Designing a nanobody against a LiaF-like domain

The target was a cell wall-active antibiotics response LiaF-like C-terminal domain-containing protein from a Chloroflexota bacterium.

Target sequence: MEVDIDSMAAGWDLDLRNVNVRRLSVEGAVVDLKIQLPISAGETQVDVAAGVANVELVVPGGVSANIEIDSPLGSTQVDPNRFVETQEGFRSIRYSETGHRVDIDVEALSANVTVN

Starting nanobody (the binder), numbered sequentially along the chain: QVQLVESGGALVQPGGSLRLSCAASGFPGGIRIMRWYRQAPGKEREWVAGMFRKFGVISYEDSVKGRFTISRDDARNTVYLQMNSLKPEDTAVYYCNVYSGDKYWGQGTQVTVSS

Predicted starting complex, target first:
């Protein structure tokens, strides 16, 4: 399943834990987004492009995440017991390429990103 | 094929002005986010200005606000950086960066501000 969201300004709270999503794309001038990511969808790609973004990503236990954030302004908050910093963002400590995983790309001019 | 070509870098005196250009071609999905970065010798590359094209959102790094202006010409598919009141600390190689689903970098153009 592929989902595209395109709106000038909006808040979304997406519960994808039991949804088989391959690609989710969110675009807007001002985006306030919370995503609960799929538990067992295989590979899921999430792309967020915004002028200003407030993004909360909830990664289920047992799911590997790779998170890339390119935003010159703003902040990131992650649980250091679950994620390690990489050159372009954050990655699950026990990342597995053969299990369920999510690849997340956040591109913005200003972004606050929380990974739980 | 995607190409980004910066131009307009030069040697100028403090207080002078320059206009940088970034000509873009080969972006089938269109250009979504445009950014200017700069890198001085021995330093990390730093963000200068950015534009989210679709919604017209523009942002600047604090030290260039009021002196630099990012703009675009859709007919020529070109992004500009107008740099006024230049200071020696603005000396750097300036890079264009474009996001269109993937990220692309130009080769850079040298700006030197010196008396």
């Amino acid at each position: 399943m592929e989902v595209d969201i395109d709106s000038m300004a909006a808040g979304w709270d997406l519960d994808l834990r039991n949804v088989n999503v391959r690609r989710l794309s969110v675009e807007g001038a001002v985006v306030d987004l919370k995503i609960q990511l799929p538990i067992s969808a295989g590979e899921t790609q999430v792309d967020v492009a915004a002028g200003v973004a407030n993004v909360e990503l909830v990664v289920p236990g047992g799911v590997s995440a790779n998170i890339e954030i390119d935003s010159p302004l703003g902040s990131t908050q992650v649980d250091p017991n679950r994620f390690v910093e990489t050159q372009e963002g954050f990655r699950s400590i026990r990342y597995s390429e053969t299990g369920h995983r999510v690849d997340i790309d956040v591109e913005a001019l200003s972004a606050n990103v929380t990974v739980n | 094929q995607v190409q980004l070509v910066e131009s307009g870098g030069a040697l100028v005196q403090p207080g002078g002005s320059l206009r940088l250009s970034c000509a873009a071609s080969g972006f089938p999905g269109g250009i979504r986010i445009m950014r200017w970065y700069r890198q001085a010798p021995g330093k990390e590359r730093e963000w200068v200005a950015g534009m989210f094209r679709k919604f017209g959102v523009i942002s600047y790094e604090d030290s260039v606000k009021g002196r630099f202006t990012i703009s675009r010409d859709d007919a020529r598919n070109t992004v500009y950086l107008q740099m006024n009141s230049l200071k020696p600390e603005d000396t750097a190689v300036y890079y264009c960066n474009v996001y269109s689903g993937d990220k692309y970098w130009g080769q850079g153009t040298q700006v030197t501000v010196s008396s």

All structures and outcomes here were computed, and none was measured.

The first design was G50F/F55K/I58W/Y99G. In the binder's CDR2, G50 and I58 had grazed target L109, and F55 had rested on target M8, G28 and A29; Y99 in CDR3 had lain against target E107. Predicted binding was greatly reduced. No reliable pose emerged. Putting lysine on a nonpolar patch or crowding position 50 may have been responsible, but the replacements could not be separated.

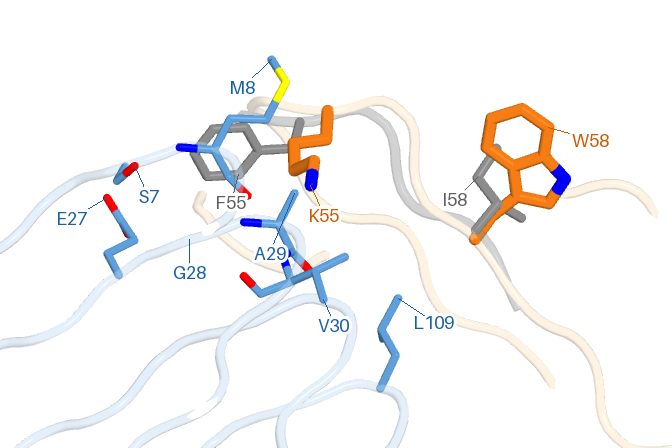
F55K and I58W laid onto the earlier pose near target M8, A29 and L109, with old side chains gray, new ones orange and target residues blue. Here and below, any dashes link polar atoms that lie close in one sampled model; the text goes by what most predictions agree on, which may be fewer bonds.

M51L/Y99N was also made from the starting nanobody, where M51 in CDR2 brushed target L109 and Y99 leaned on target E107. Predicted binding was greatly improved, and this became the working design. L51 remained peripheral, while N99 kept the E107 contact and hydrogen-bonded to target D70. Binder R32 gained salt bridges to target D47 and E107 and packing on A49, although binder F52 left target G51. A compact amide plausibly suited this acidic surface better than a bulky ring, but L51 may have contributed too.

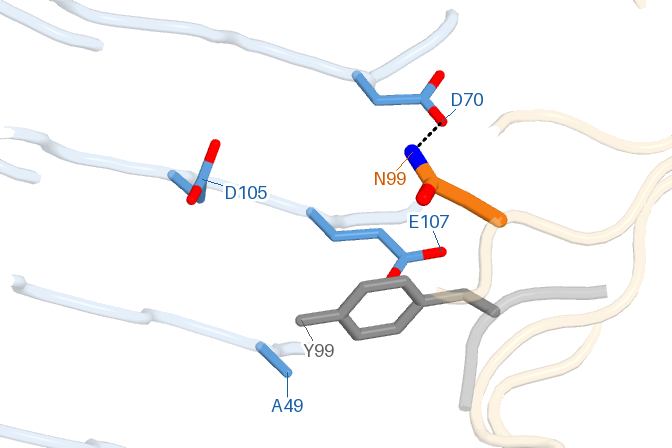
Y99N beside target A49, D70, D105 and E107.

Next came R32N/R35N/F52L/K54H. In CDR1, R32 had paired with target E27, D47 and E107, and R35 with target D70 and E107, also hydrogen-bonding to the D70 and A108 backbone. In CDR2, F52 had covered target A49 and A50, and K54 had paired with target D6 and E27. The combination was expected to reduce affinity sharply. N32 retained A49 and hydrogen-bonded to E107, N35 only skimmed target L109, L52 kept just A50, and H54 merely touched E27. Losing the salt bridges at these positions was the likeliest cause.

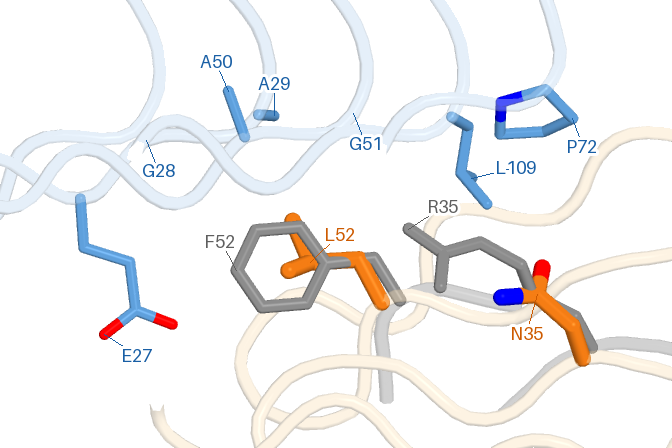
F52L and R35N with target E27, A50, P72 and L109.

In I33K/V57I/S59I/N99R, the outgoing I33 of CDR1 had contacted target E107 and A108, V57 of CDR2 target A29, G51 and L109, and nearby S59 target L109. N99 had bonded to target D70. Predicted binding fell a long way. The pose shifted: K33 paired with target D70 and D105, R99 with target D47, D103 and D105, and I59 moved onto D70, while I57 lay on A108 and L109. Binder R35 lost its hold on the target's D70 backbone and P72. The added positive charges may have drawn the binder toward other carboxylates at the expense of its fit.

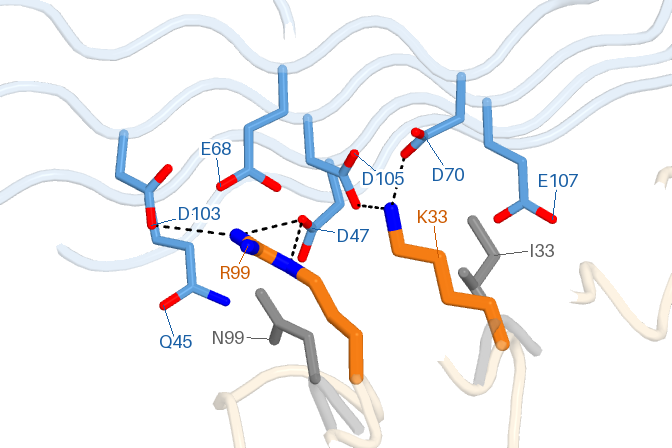
N99R and I33K, with the old binder laid onto the new pose, near target D47, D70, D103 and D105.

F52S/K54N/F55L/V57F altered CDR2 alone. F52 had sat on target A49 and A50, K54 between target D6 and E27, F55 on target M8, E27, G28 and A29, and V57 on target A29, G51 and L109. A large loss of affinity was predicted. The model could not place the binder confidently, perhaps because the loop had given up both its original rings and a positive charge.

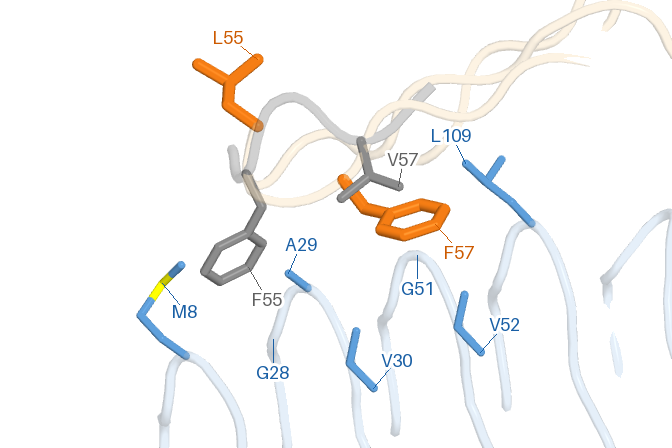
V57F and F55L near target M8, A29, G51 and L109.

G50L/K54H/F55Y/S59G replaced the binder's G50 and S59, both next to target L109, along with K54, the partner of target D6 and E27, and F55, over target M8 and A29. Predicted binding was much reduced, and no dependable pose was found. Mostly neutral histidine would be a poor substitute for lysine between carboxylates, and leucine might not fit at position 50. The conservative F55Y could not be judged in this company.

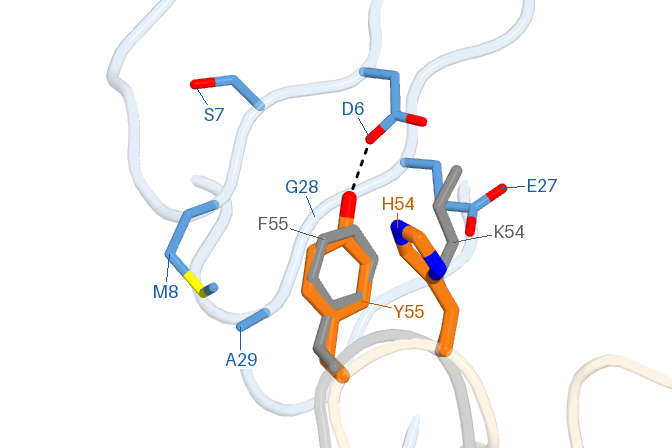
F55Y and K54H beside target D6, M8, E27 and A29.

K54D/V57L reversed the charge that had faced target D6 and E27 and lengthened the side chain on target A29, G51 and L109. This design was expected to bind far more weakly. Its placement was uncertain, so contacts offered no explanation, but repulsion between binder D54 and the target's acids seemed likely.

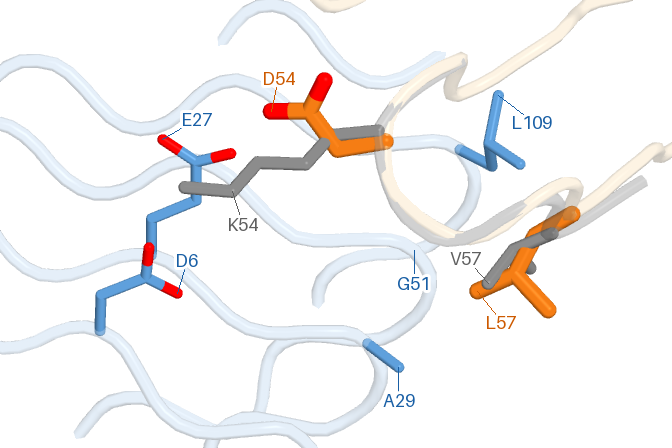
V57L and K54D near target D6, E27, A29 and L109.

The next design was G50D/F55D/S59Y/N99S. G50 and S59 had bordered target L109, F55 had covered the target patch around M8, and N99 had engaged target D70 and E107. Predicted binding dropped steeply. The binder took a different pose, with D50 paired to target R101, D55 to target R91, Y59 against target R91, Y95 and S96, and S99 without a steady partner. The aspartates probably suited target arginines better than the original acidic site.

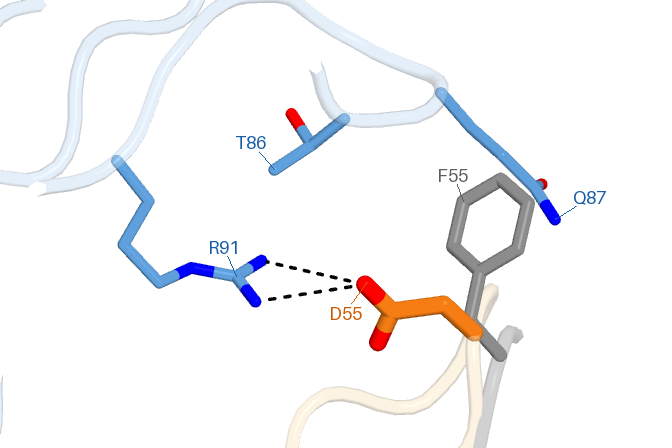
F55D, with the old binder laid onto the new pose, near target T86, Q87 and R91.

I58M/N99T changed I58, at the fringe of target L109, and N99, which had bonded to target D70 and touched E107. Predicted binding was reduced. M58 stayed marginal, and T99 kept the D70 hydrogen bond but no longer met E107. Binder R35 also lost its salt bridge to E107. Weaker engagement of that glutamate may explain the decline, though neither replacement was tested alone.

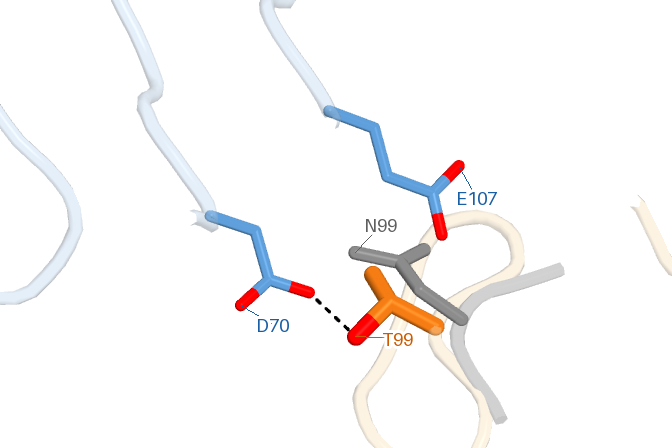
N99T with target D70 and E107.

In G50Y/V57L/I58V/K103R, the old G50, V57 and I58 had all been near target L109, with V57 also on target A29 and G51. K103 in CDR3 had touched target D70 and paired with target E88. The set was expected to reduce affinity greatly. Y50 hydrogen-bonded to the target backbone at A50 and L109, and R103 paired with D70 instead of E88. However, L57 kept only A29, V58 lost steady contact, and binder I33, R35 and W47 lost target A108, P72 and L73, respectively. A ring in place of glycine may have disturbed the surrounding packing.

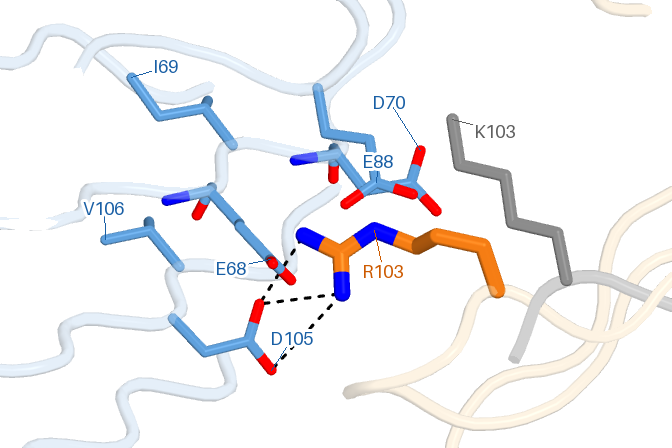
K103R near target E68, D70, E88 and D105.

R35Q/L51W/F55V/N99Y involved R35 and N99, both engaged with target D70 and E107, L51 at the edge of target L109, and F55 on the target's M8 patch. Predicted binding was far weaker, with no convincing pose. Glutamine could not supply a salt bridge, valine offered less surface than phenylalanine, and tyrosine undid the earlier replacement at 99; any of these might have mattered.

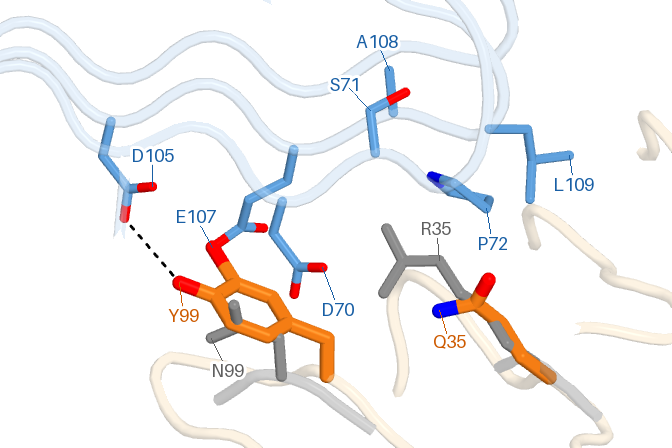
R35Q and N99Y near target D70, P72, E107 and L109.

R32E/I33Y/R35G/F55W replaced the CDR1 arginines that had reached target E27, D47, D70 and E107, together with I33 on target E107 and A108 and F55 on target M8 and A29. The prediction was a severe loss of affinity. No trustworthy complex formed in the model. Making CDR1 negative opposite an acidic surface was a plausible cause, which left the larger rings unjudged.

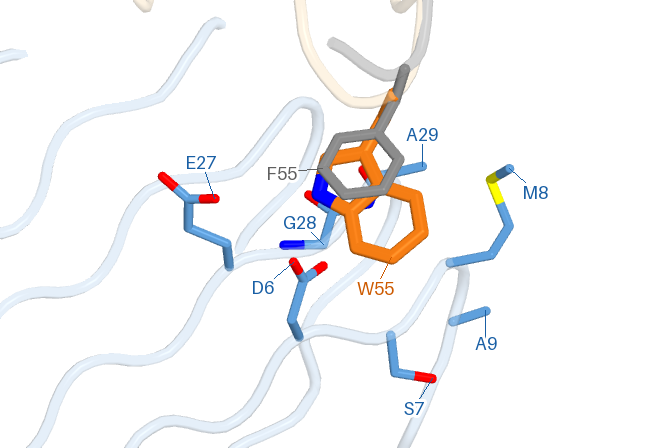
F55W laid onto the earlier pose near target D6, M8, E27 and A29.

I33L/N99W exchanged I33, which had packed against target E107 and A108, and N99, the hydrogen-bond partner of target D70. Predicted binding was greatly reduced, and the binder's position was unresolved. Tryptophan may have been too bulky between D70 and E107, consistent with the designs carrying tyrosine there, although leucine's different branching could also have hurt.

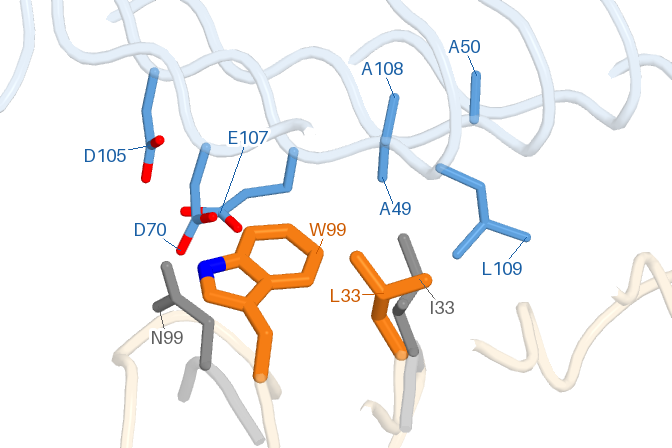
I33L and N99W near target A49, D70, E107 and A108.

I33L/R35S/G50S/F55I followed. I33 had rested on target E107 and A108, R35 had paired with target D70 and E107, G50 had adjoined target L109, and F55 had lain over target M8 and A29. Affinity was expected to be much lower. Again the model settled on no pose. Removing the charge at 35 and the ring at 55 probably weakened separate parts of the interface.

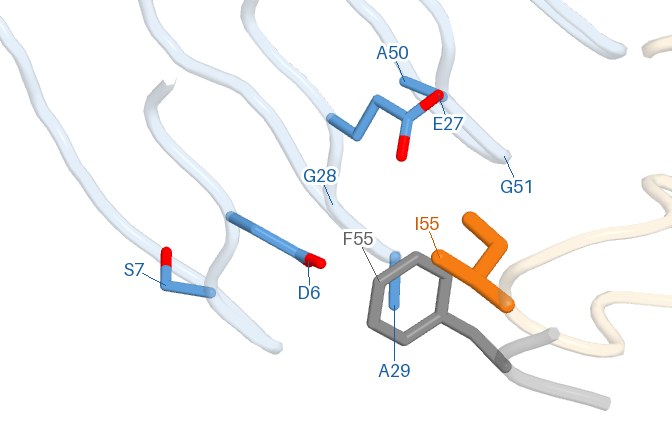
F55I near target D6, E27, G28 and A29.

I58H/N99S revisited I58, in faint contact with target L109, and N99, between target D70 and E107. Predicted binding declined substantially. H58 remained peripheral and S99 hydrogen-bonded to both acids, but binder R32 lost its salt bridge to target D47 and binder R35 its bridge to E107. As with threonine, a hydroxyl at 99 may have supported the neighboring charge pairs less well than asparagine, though an effect of H58 could not be excluded.

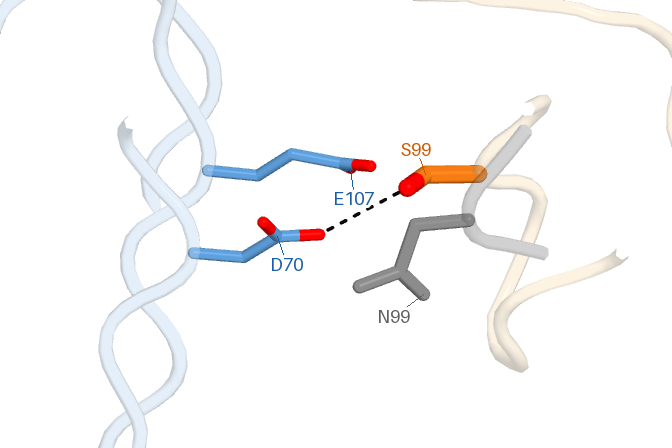
N99S with target D70 and E107.

R35K/F52Y/F55Y/V57Y replaced R35, which had bound target D70, E107 and A108 and touched P72; F52, on target A49 and A50; F55, on target M8, E27, G28 and A29; and V57, on target A29, G51 and L109. Predicted binding was improved, and this became the working design. K35 kept the D70 salt bridge and packed against P72 and L109, giving up E107 and the backbone hydrogen bonds. Y52 and Y55 preserved their packing and added hydrogen bonds to target E27 and D6, respectively. Y57 covered target G51, V52 and L109, while binder R32 released E27. Keeping the charge and rings while adding hydroxyls near acids probably helped, though no single replacement could be credited.

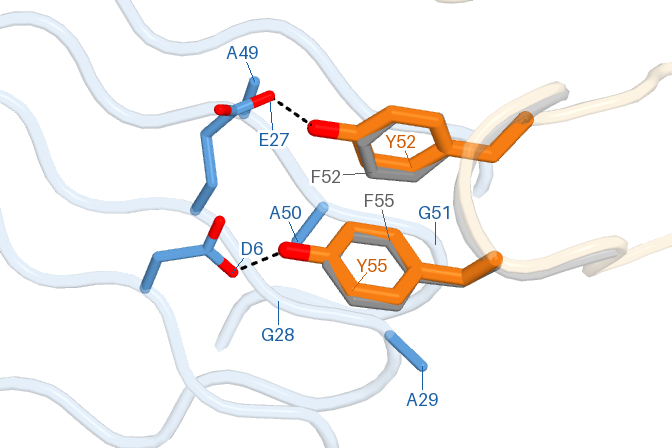
F55Y and F52Y with target D6, E27, A29, A49 and A50.

The best design overall carried R35K/M51L/F52Y/F55Y/V57Y/Y99N. Its predicted binding was greatly improved over the start, and its modelled interface was moderately confident.

Final sequence: QVQLVESGGALVQPGGSLRLSCAASGFPGGIRIMKWYRQAPGKEREWVAGLYRKYGYISYEDSVKGRFTISRDDARNTVYLQMNSLKPEDTAVYYCNVNSGDKYWGQGTQVTVSS

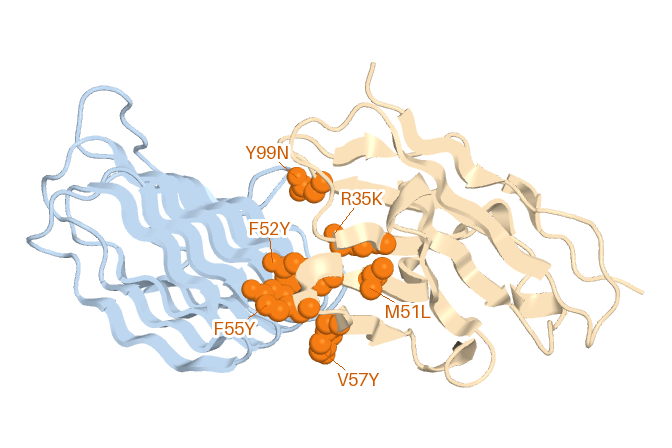
The final complex, with the target pale blue, the binder pale orange and side chains that differ from the start as orange spheres.

The predictions favored a binder that met this target's acids with well-placed positive charges: R32 against target D47 and E107, lysine or arginine at 35 against target D70, and K54 against target D6 and E27, with K103 reaching target E88. They favored aromatic rings at binder 52 and 55 over the target's small alanine and glycine residues, with tyrosine also able to bond to the bordering acids. Asparagine fared best at 99, beside target D70 and E107. Binder I33, Y57 and S59 packed around target L109, and framework W47 covered target P72 and L73.

The predictions argued against removing those charges, introducing acids, giving up the ring at 52 or 55, enlarging G50, or putting a bulky residue at 99. Extra positive charge at 33 and 99 was not favored either. Because every design combined replacements, these preferences remained inferences about individual positions.